# Fitting a minibinder to the helical surface of ENY2

The binder covered a long stretch of helical surface on ENY2, a transcription and mRNA export factor from Dictyostelium discoideum, where hydrophobic patches lay among charged side chains. The binder itself had 73 residues in three helices. All structures and binding outcomes here were computed predictions, and none was measured.

Target sequence: MASTTTTILPKDHIKLRSTIHQKLIESGEKERLKVLLKSKLVEGGWRDEVKIACREYIKNNQNENFKIEDLIALITPIAKKKVPPQVKADLIKRIRKFLGPNIQNHHHHHIHIQSNTPNSPHH

Starting binder: EEEEEEEEKKFIKKKKKKEKKIRKKMKKLYKKLLKGGMSKEKAMRYVAYRLVYSLQQMLYDDIYIDSLIMELV

Co-folded model of the target and the binder:
Amino acid sequence: MASTTTTILPKDHIKLRSTIHQKLIESGEKERLKVLLKSKLVEGGWRDEVKIACREYIKNNQNENFKIEDLIALITPIAKKKVPPQVKADLIKRIRKFLGPNIQNHHHHHIHIQSNTPNSPHH
Amino acid sequence: EEEEEEEEKKFIKKKKKKEKKIRKKMKKLYKKLLKGGMSKEKAMRYVAYRLVYSLQQMLYDDIYIDSLIMELV
């Protein structure tokens, strides 16, 4: 199979990603997605996890040898903890809904918008 | 496909570089707090909370949403 002639080219994927970035930024939807994500993580108790981990570490390492590097190594995985699968799925669904129903048609970033607007610019 | 792999590697490298910068800033902040007279215990707690906040802001304000776009396409 010729990867350059019959399938979506890598350039087209990079272009599409750039277009999606721009649309989300210009519309303010990216900021709304960030707010939603932050809210979901706050509900999950990340702040309390950090407080507990810090207190336990400091309590167990009260000698003169504890170092800031060890605390950073302890806390970093907590801060990078995976977003729950349901939250991820909700965010992806919201992005797809914002962009429109036929995202798999990658001929041109404006073709779907123009062909799908009989009286409404959004659909 | 080779351009997509290079794009992904570049994204991962950018993410790691931002995280490294944040960790360096936290070490500097810790030293500054100690020089200012704060106890070790208080300085570590403060830095821990600042680290979590900074990493979350970096990941969830820029990096996480951008990673979803990479996966979506």
């Amino acid at each position: 199979m010729a990867s350059t002639t019959t399938t979506i080219l890598p350039k087209d994927h990079i272009k599409l990603r750039s277009t999606i970035h721009q649309k989300l930024i210009e519309s303010g939807e990216k900021e709304r997605l960030k707010v939603l994500l932050k809210s979901k993580l706050v509900e999950g108790g990340w702040r309390d996890e950090v407080k507990i981990a810090c207190r336990e570490y400091i309590k167990n390492n009260q000698n003169e040898n504890f170092k800031i590097e060890d605390l950073i190594a302890l806390i970093t995985p907590i801060a990078k903890k995976k977003v729950p699968p349901q939250v991820k799925a909700d965010l992806i669904k919201r992005i797809r809904k914002f962009l429109g129903p036929n995202i798999q048609n990658h001929h041109h970033h404006h073709i779907h918008i123009q062909s799908n607007t009989p009286n409404s610019p959004h659909h | 496909e080779e351009e997509e792999e290079e794009e992904e590697k570049k994204f991962i490298k950018k993410k790691k570089k931002k995280e490294k910068k944040i960790r360096k800033k936290m070490k500097k902040l810790y030293k500054k707090l100690l020089k200012g007279g704060m106890s070790k215990e208080k300085a570590m707690r403060y830095v821990a909370y600042r680290l979590v906040y900074s990493l979350q802001q970096m990941l969830y304000d820029d990096i996480y949403i951008d990673s979803l776009i990479m996966e979506l396409v």

Each mutant was built on and compared with the template, meaning the best design up to that point.

## The central helix and its flanks

Q56L/Y60W was strongly disfavored by the calculation. In binder helix 2, Leu56 settled against target Trp46 and Ala79, which the glutamine had only grazed. Trp60 kept target Leu37 but traded Leu41, Val83 and a backbone hydrogen bond at Lys81 for Lys34 and Lys38. The larger ring may have fitted poorly, but the two effects could not be separated.

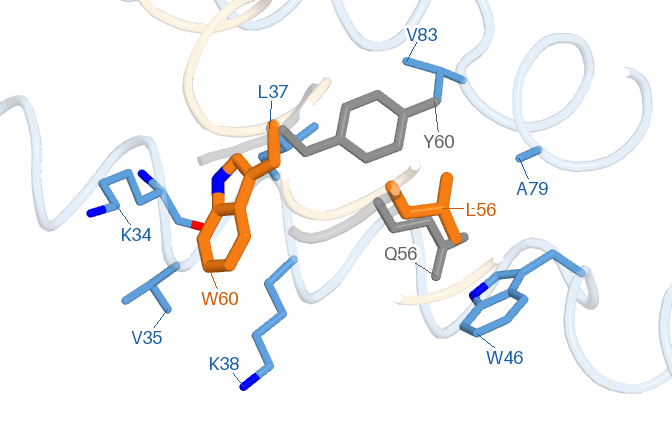
Y60W and Q56L, with old side chains in gray, new ones in orange, and target residues including Leu37, Lys38 and Trp46 in blue. Each close-up shows one of several predicted models, with close polar atoms joined by dashes; the discussion ignores those that don't recur across predictions.

R50K/Q57E/S67E was probably disfavored. Binder position 50 had no stable contact either way, and position 57 lost a faint one with target Lys38. Glu67 formed a salt bridge to target Lys80 while binder Glu19 lost its own, suggesting that one charge pair merely replaced another.

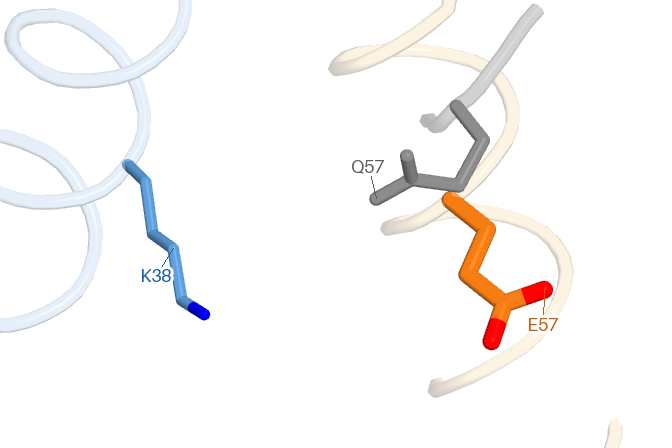
Q57E beside target Lys38.

The calculation probably disfavored R23K too. This helix 1 lysine kept the arginine's contact with target Ile72 and added Thr76, but helix 2 lost contacts with target Val50, Lys80 and Lys81. Nothing local clearly explained the result.

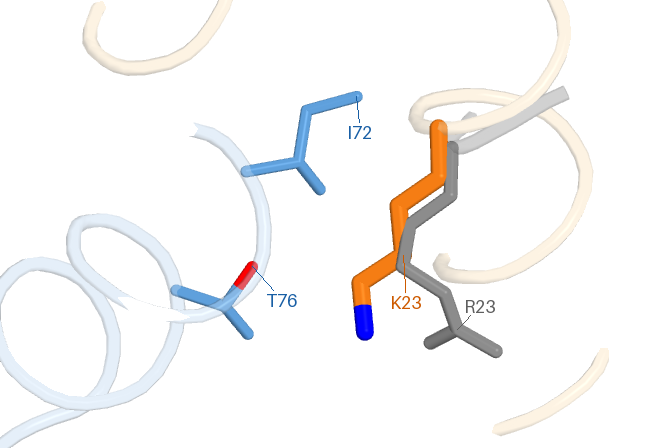
R23K with target Ile72 and Thr76.

E19D/V47S/I69V was favored and became the template. Asp19 preserved the salt bridge to target Lys80, Ser47 largely withdrew from target Ile68, and Val69 in helix 3 kept target Ile20 and His21 while releasing Arg17 and Leu24. Binder Ala48 now reached target Cys54. Smaller side chains may have let the helices settle differently, though no single substitution could take the credit.

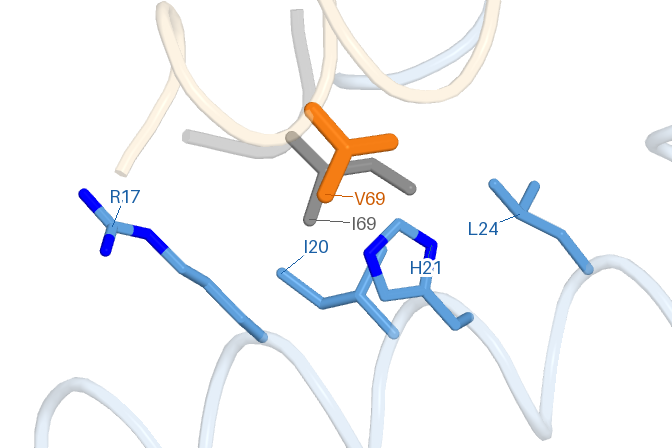
I69V among target Arg17, Ile20, His21 and Leu24.

Q56N/Y60I came out slightly disfavored. Asn56 still lay against target Trp46, and Ile60 retained target Leu37 and Lys38 while adding Lys34. With local packing preserved, the small cost may have arisen elsewhere, as in the lost salt bridge from binder Glu4 to target Arg17.

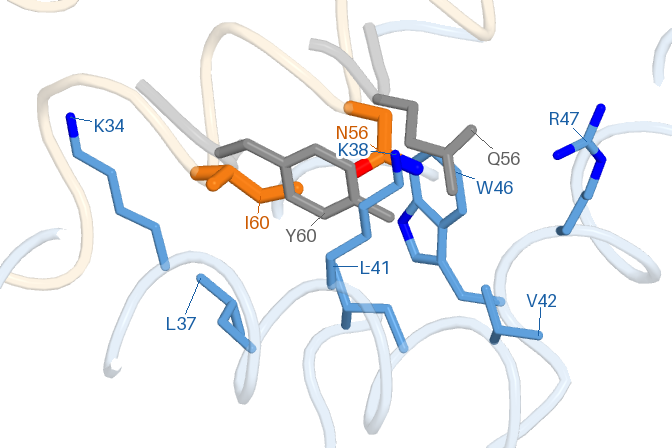
Y60I and Q56N near target Lys34, Leu37, Lys38 and Trp46.

## Around target Glu69 and Trp46

The calculation slightly favored K27I, which was carried forward. In helix 1, Ile27 still rested on target Glu69 but gave up the lysine's salt bridge to it. Exposed charge pairs often contribute little, which could explain why the loss was tolerated, though not the gain.

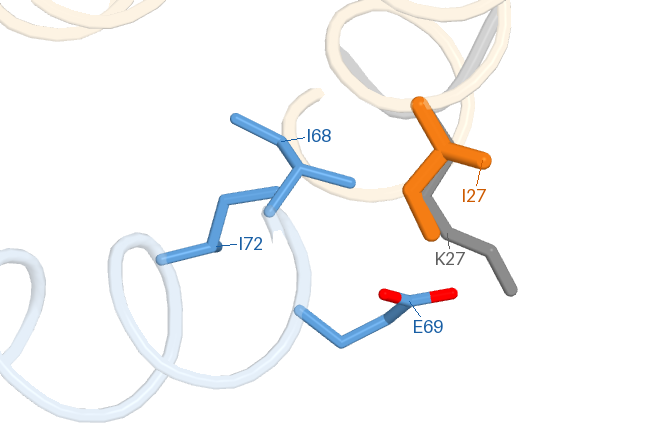
K27I beside target Ile68, Glu69 and Ile72.

R23I/L55V/D66L was heavily disfavored. Ile23 stayed on target Ile72, and Val55 kept target Thr76 and Ala79 while adding Trp46. Leu66 touched target Arg17 and His21 but lacked the aspartate's hydrogen bond to His21 and salt bridge to Lys30. Those polar losses were a plausible cause, as was valine's weaker preference for helices.

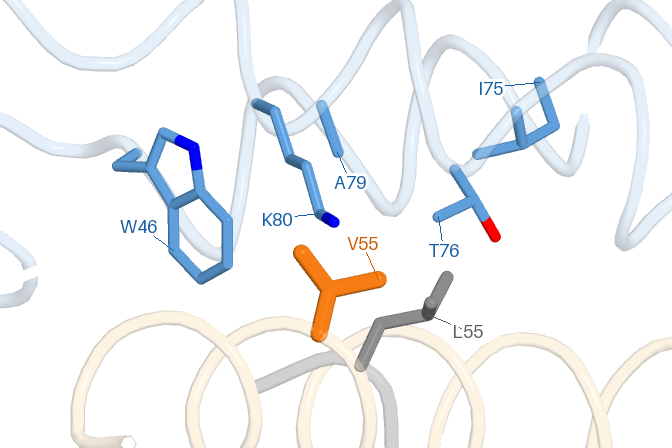
L55V with target Trp46, Thr76 and Ala79.

Q56W was disfavored by a wide margin. Where the glutamine had met only target Trp46, the indole also spread across Leu37, Leu41, Ala79 and Val83. Meanwhile, binder Leu55 lost target Ala79 and binder Val52 lost target Lys51. The bulky ring probably gained its contacts by unseating its neighbors.

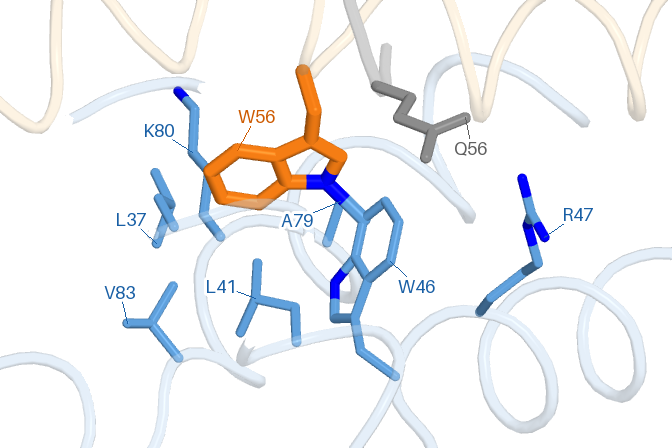
Q56W among target Leu37, Leu41, Trp46, Ala79 and Val83.

## The target's His21 patch and central surface

R23K/I27K/V69I made no appreciable difference, so the template stayed. Lys23 remained on target Ile72, Lys27 restored the salt bridge to target Glu69, and Ile69 regained target Leu24. These changes were either individually minor or offset one another.

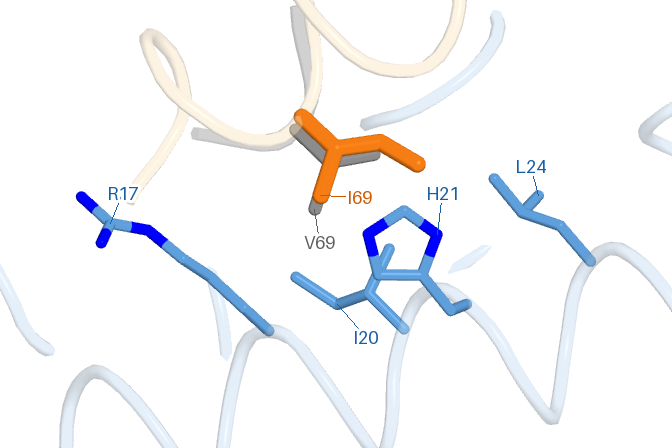
V69I with target Arg17, Ile20, His21 and Leu24.

E41L/V69Y also left the calculation indifferent. Leu41 gave up a hydrogen bond to target Gln62 and only brushed that area. Tyr69 kept the valine's contacts with target Arg17, Ile20 and His21 and extended to Leu24. The patch apparently had room for a ring, with no evident reward for supplying one.

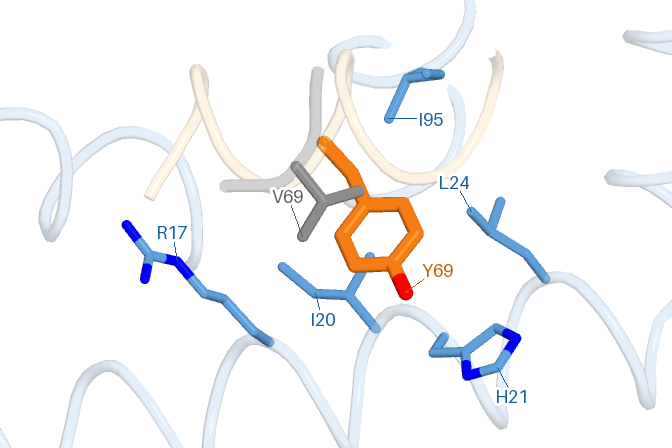
V69Y near target Arg17, Ile20, His21 and Leu24.

E6K/Q56E was favored by the calculation and became the template. Binder position 6 made no lasting target contact before or after. Glu56 stayed against target Trp46 and added a salt bridge to Arg47. Glutamate supplied a complementary charge at nearly the size of glutamine, making it the likelier contributor, although it was never tested alone.

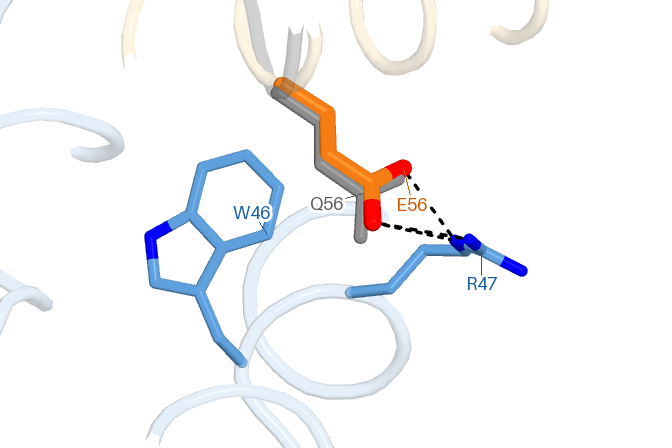
Q56E beside target Trp46 and Arg47.

D66Y was disfavored. The tyrosine lay against target Arg17 and His21, but the aspartate's salt bridge to target Lys30 disappeared. The earlier leucine had lost the same bridge, suggesting that extra packing was a poor replacement for an acid here.

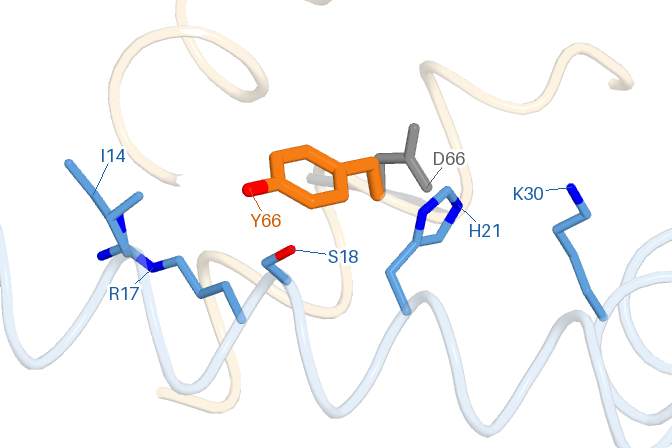
D66Y with target Arg17, His21 and Lys30.

## The patches around target Ile95 and Ile68

L72M was neither favored nor disfavored. Near the end of helix 3, methionine kept the leucine's contact with target Arg96 and also reached Ile92 and Ile95. The cost of ordering a more flexible side chain may have canceled any benefit.

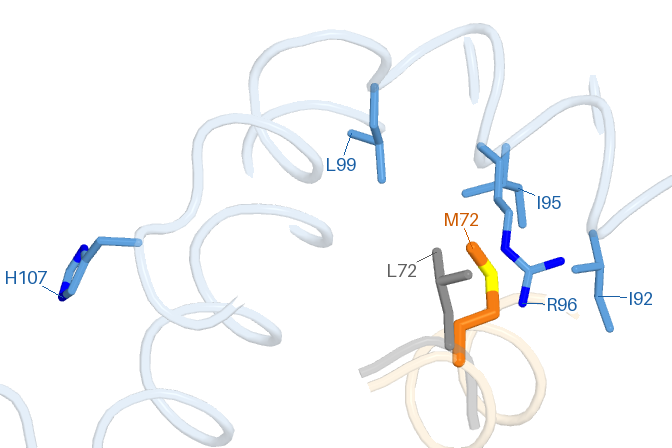
L72M near target Ile92, Ile95 and Arg96.

I27Y was strongly disfavored by the calculation. The ring kept target Glu69 and added Ile68, which did not explain so large a penalty. Indirect effects were possible: binder Tyr49 lost its hydrogen bond to target Arg55, and binder Arg45 moved close to that same positive charge.

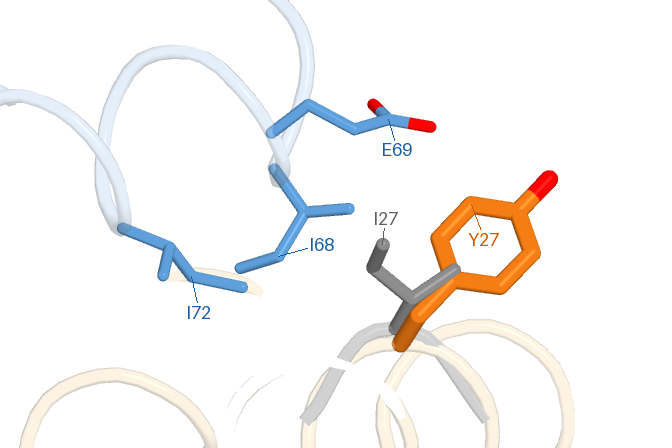
I27Y beside target Ile68, Glu69 and Ile72.

Y53H/L72M finished about level with the template and was not kept. Neither tyrosine nor histidine at binder position 53 engaged the target consistently, while Met72 again added target Ile92 and Ile95 without a predicted advantage.

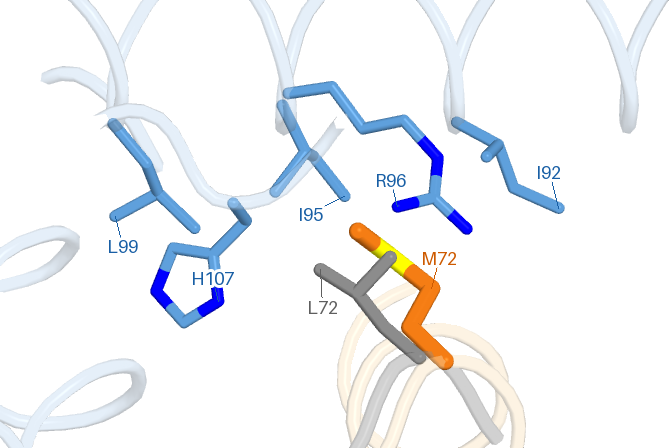
L72M with target Ile92, Ile95, Arg96 and Leu99.

Y30T/M44L/L72D was disfavored. Thr30 still touched target Ile68, and Leu44 kept target Ile58 and Ile68 while exchanging Leu71 for Phe66. Asp72 gained a salt bridge to target Lys88 but also brought its charge against Ile92. Partly burying that charge, or weakening the hydrophobic packing around target Ile68, could have been responsible.

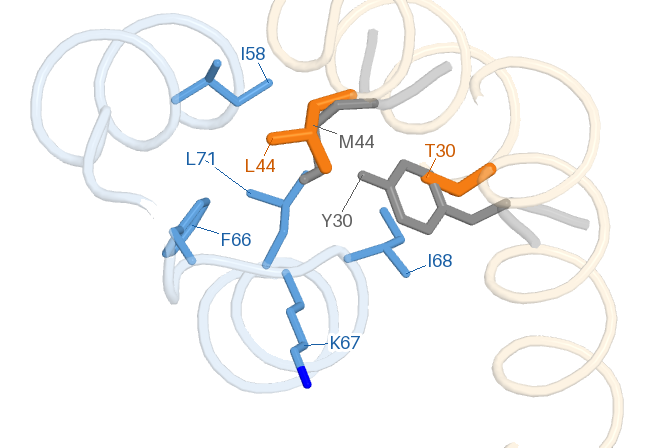
M44L and Y30T among target Ile58, Phe66, Ile68 and Leu71.

## The whole interface

The best design was the template produced by E6K/Q56E. It carried E6K/E19D/K27I/V47S/Q56E/I69V, had a confidently predicted interface, and was strongly favored over the starting binder.

Final binder: EEEEEKEEKKFIKKKKKKDKKIRKKMIKLYKKLLKGGMSKEKAMRYSAYRLVYSLEQMLYDDIYIDSLVMELV

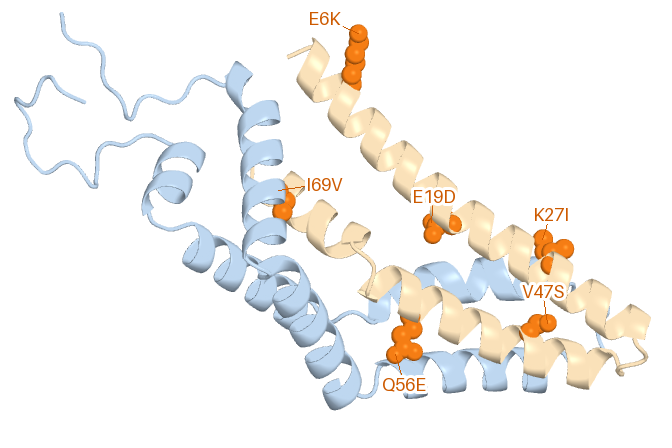
The final complex, with the target in pale blue, the binder in pale orange, and side chains that differ from the start as orange spheres.

The predictions favored a binder with hydrophobic contacts along this whole surface. Binder Tyr30, Met44, Leu51, Val52 and Leu55 covered the target from Val50 to Ala79, Tyr60 and Tyr64 met target Leu37, and Leu68 lay on target Leu91, Ile92 and Ile95. None was varied alone, so their importance was inferred mainly from the models. Valine sufficed at binder position 69 and leucine at 72, while isoleucine had a slight edge over lysine at 27.

Around that packing, the predictions favored acids facing the target's basic residues. The best supported were Asp66 opposite target Lys30 and Glu56 opposite target Arg47, with Asp19 and Glu71 also pairing with target Lys80 and Lys88, respectively. The changes to avoid were large aromatics at binder positions 27 and 56 and removal of the acid at 66. On this surface, a side chain that touched more of the target often left predicted binding unchanged or worse.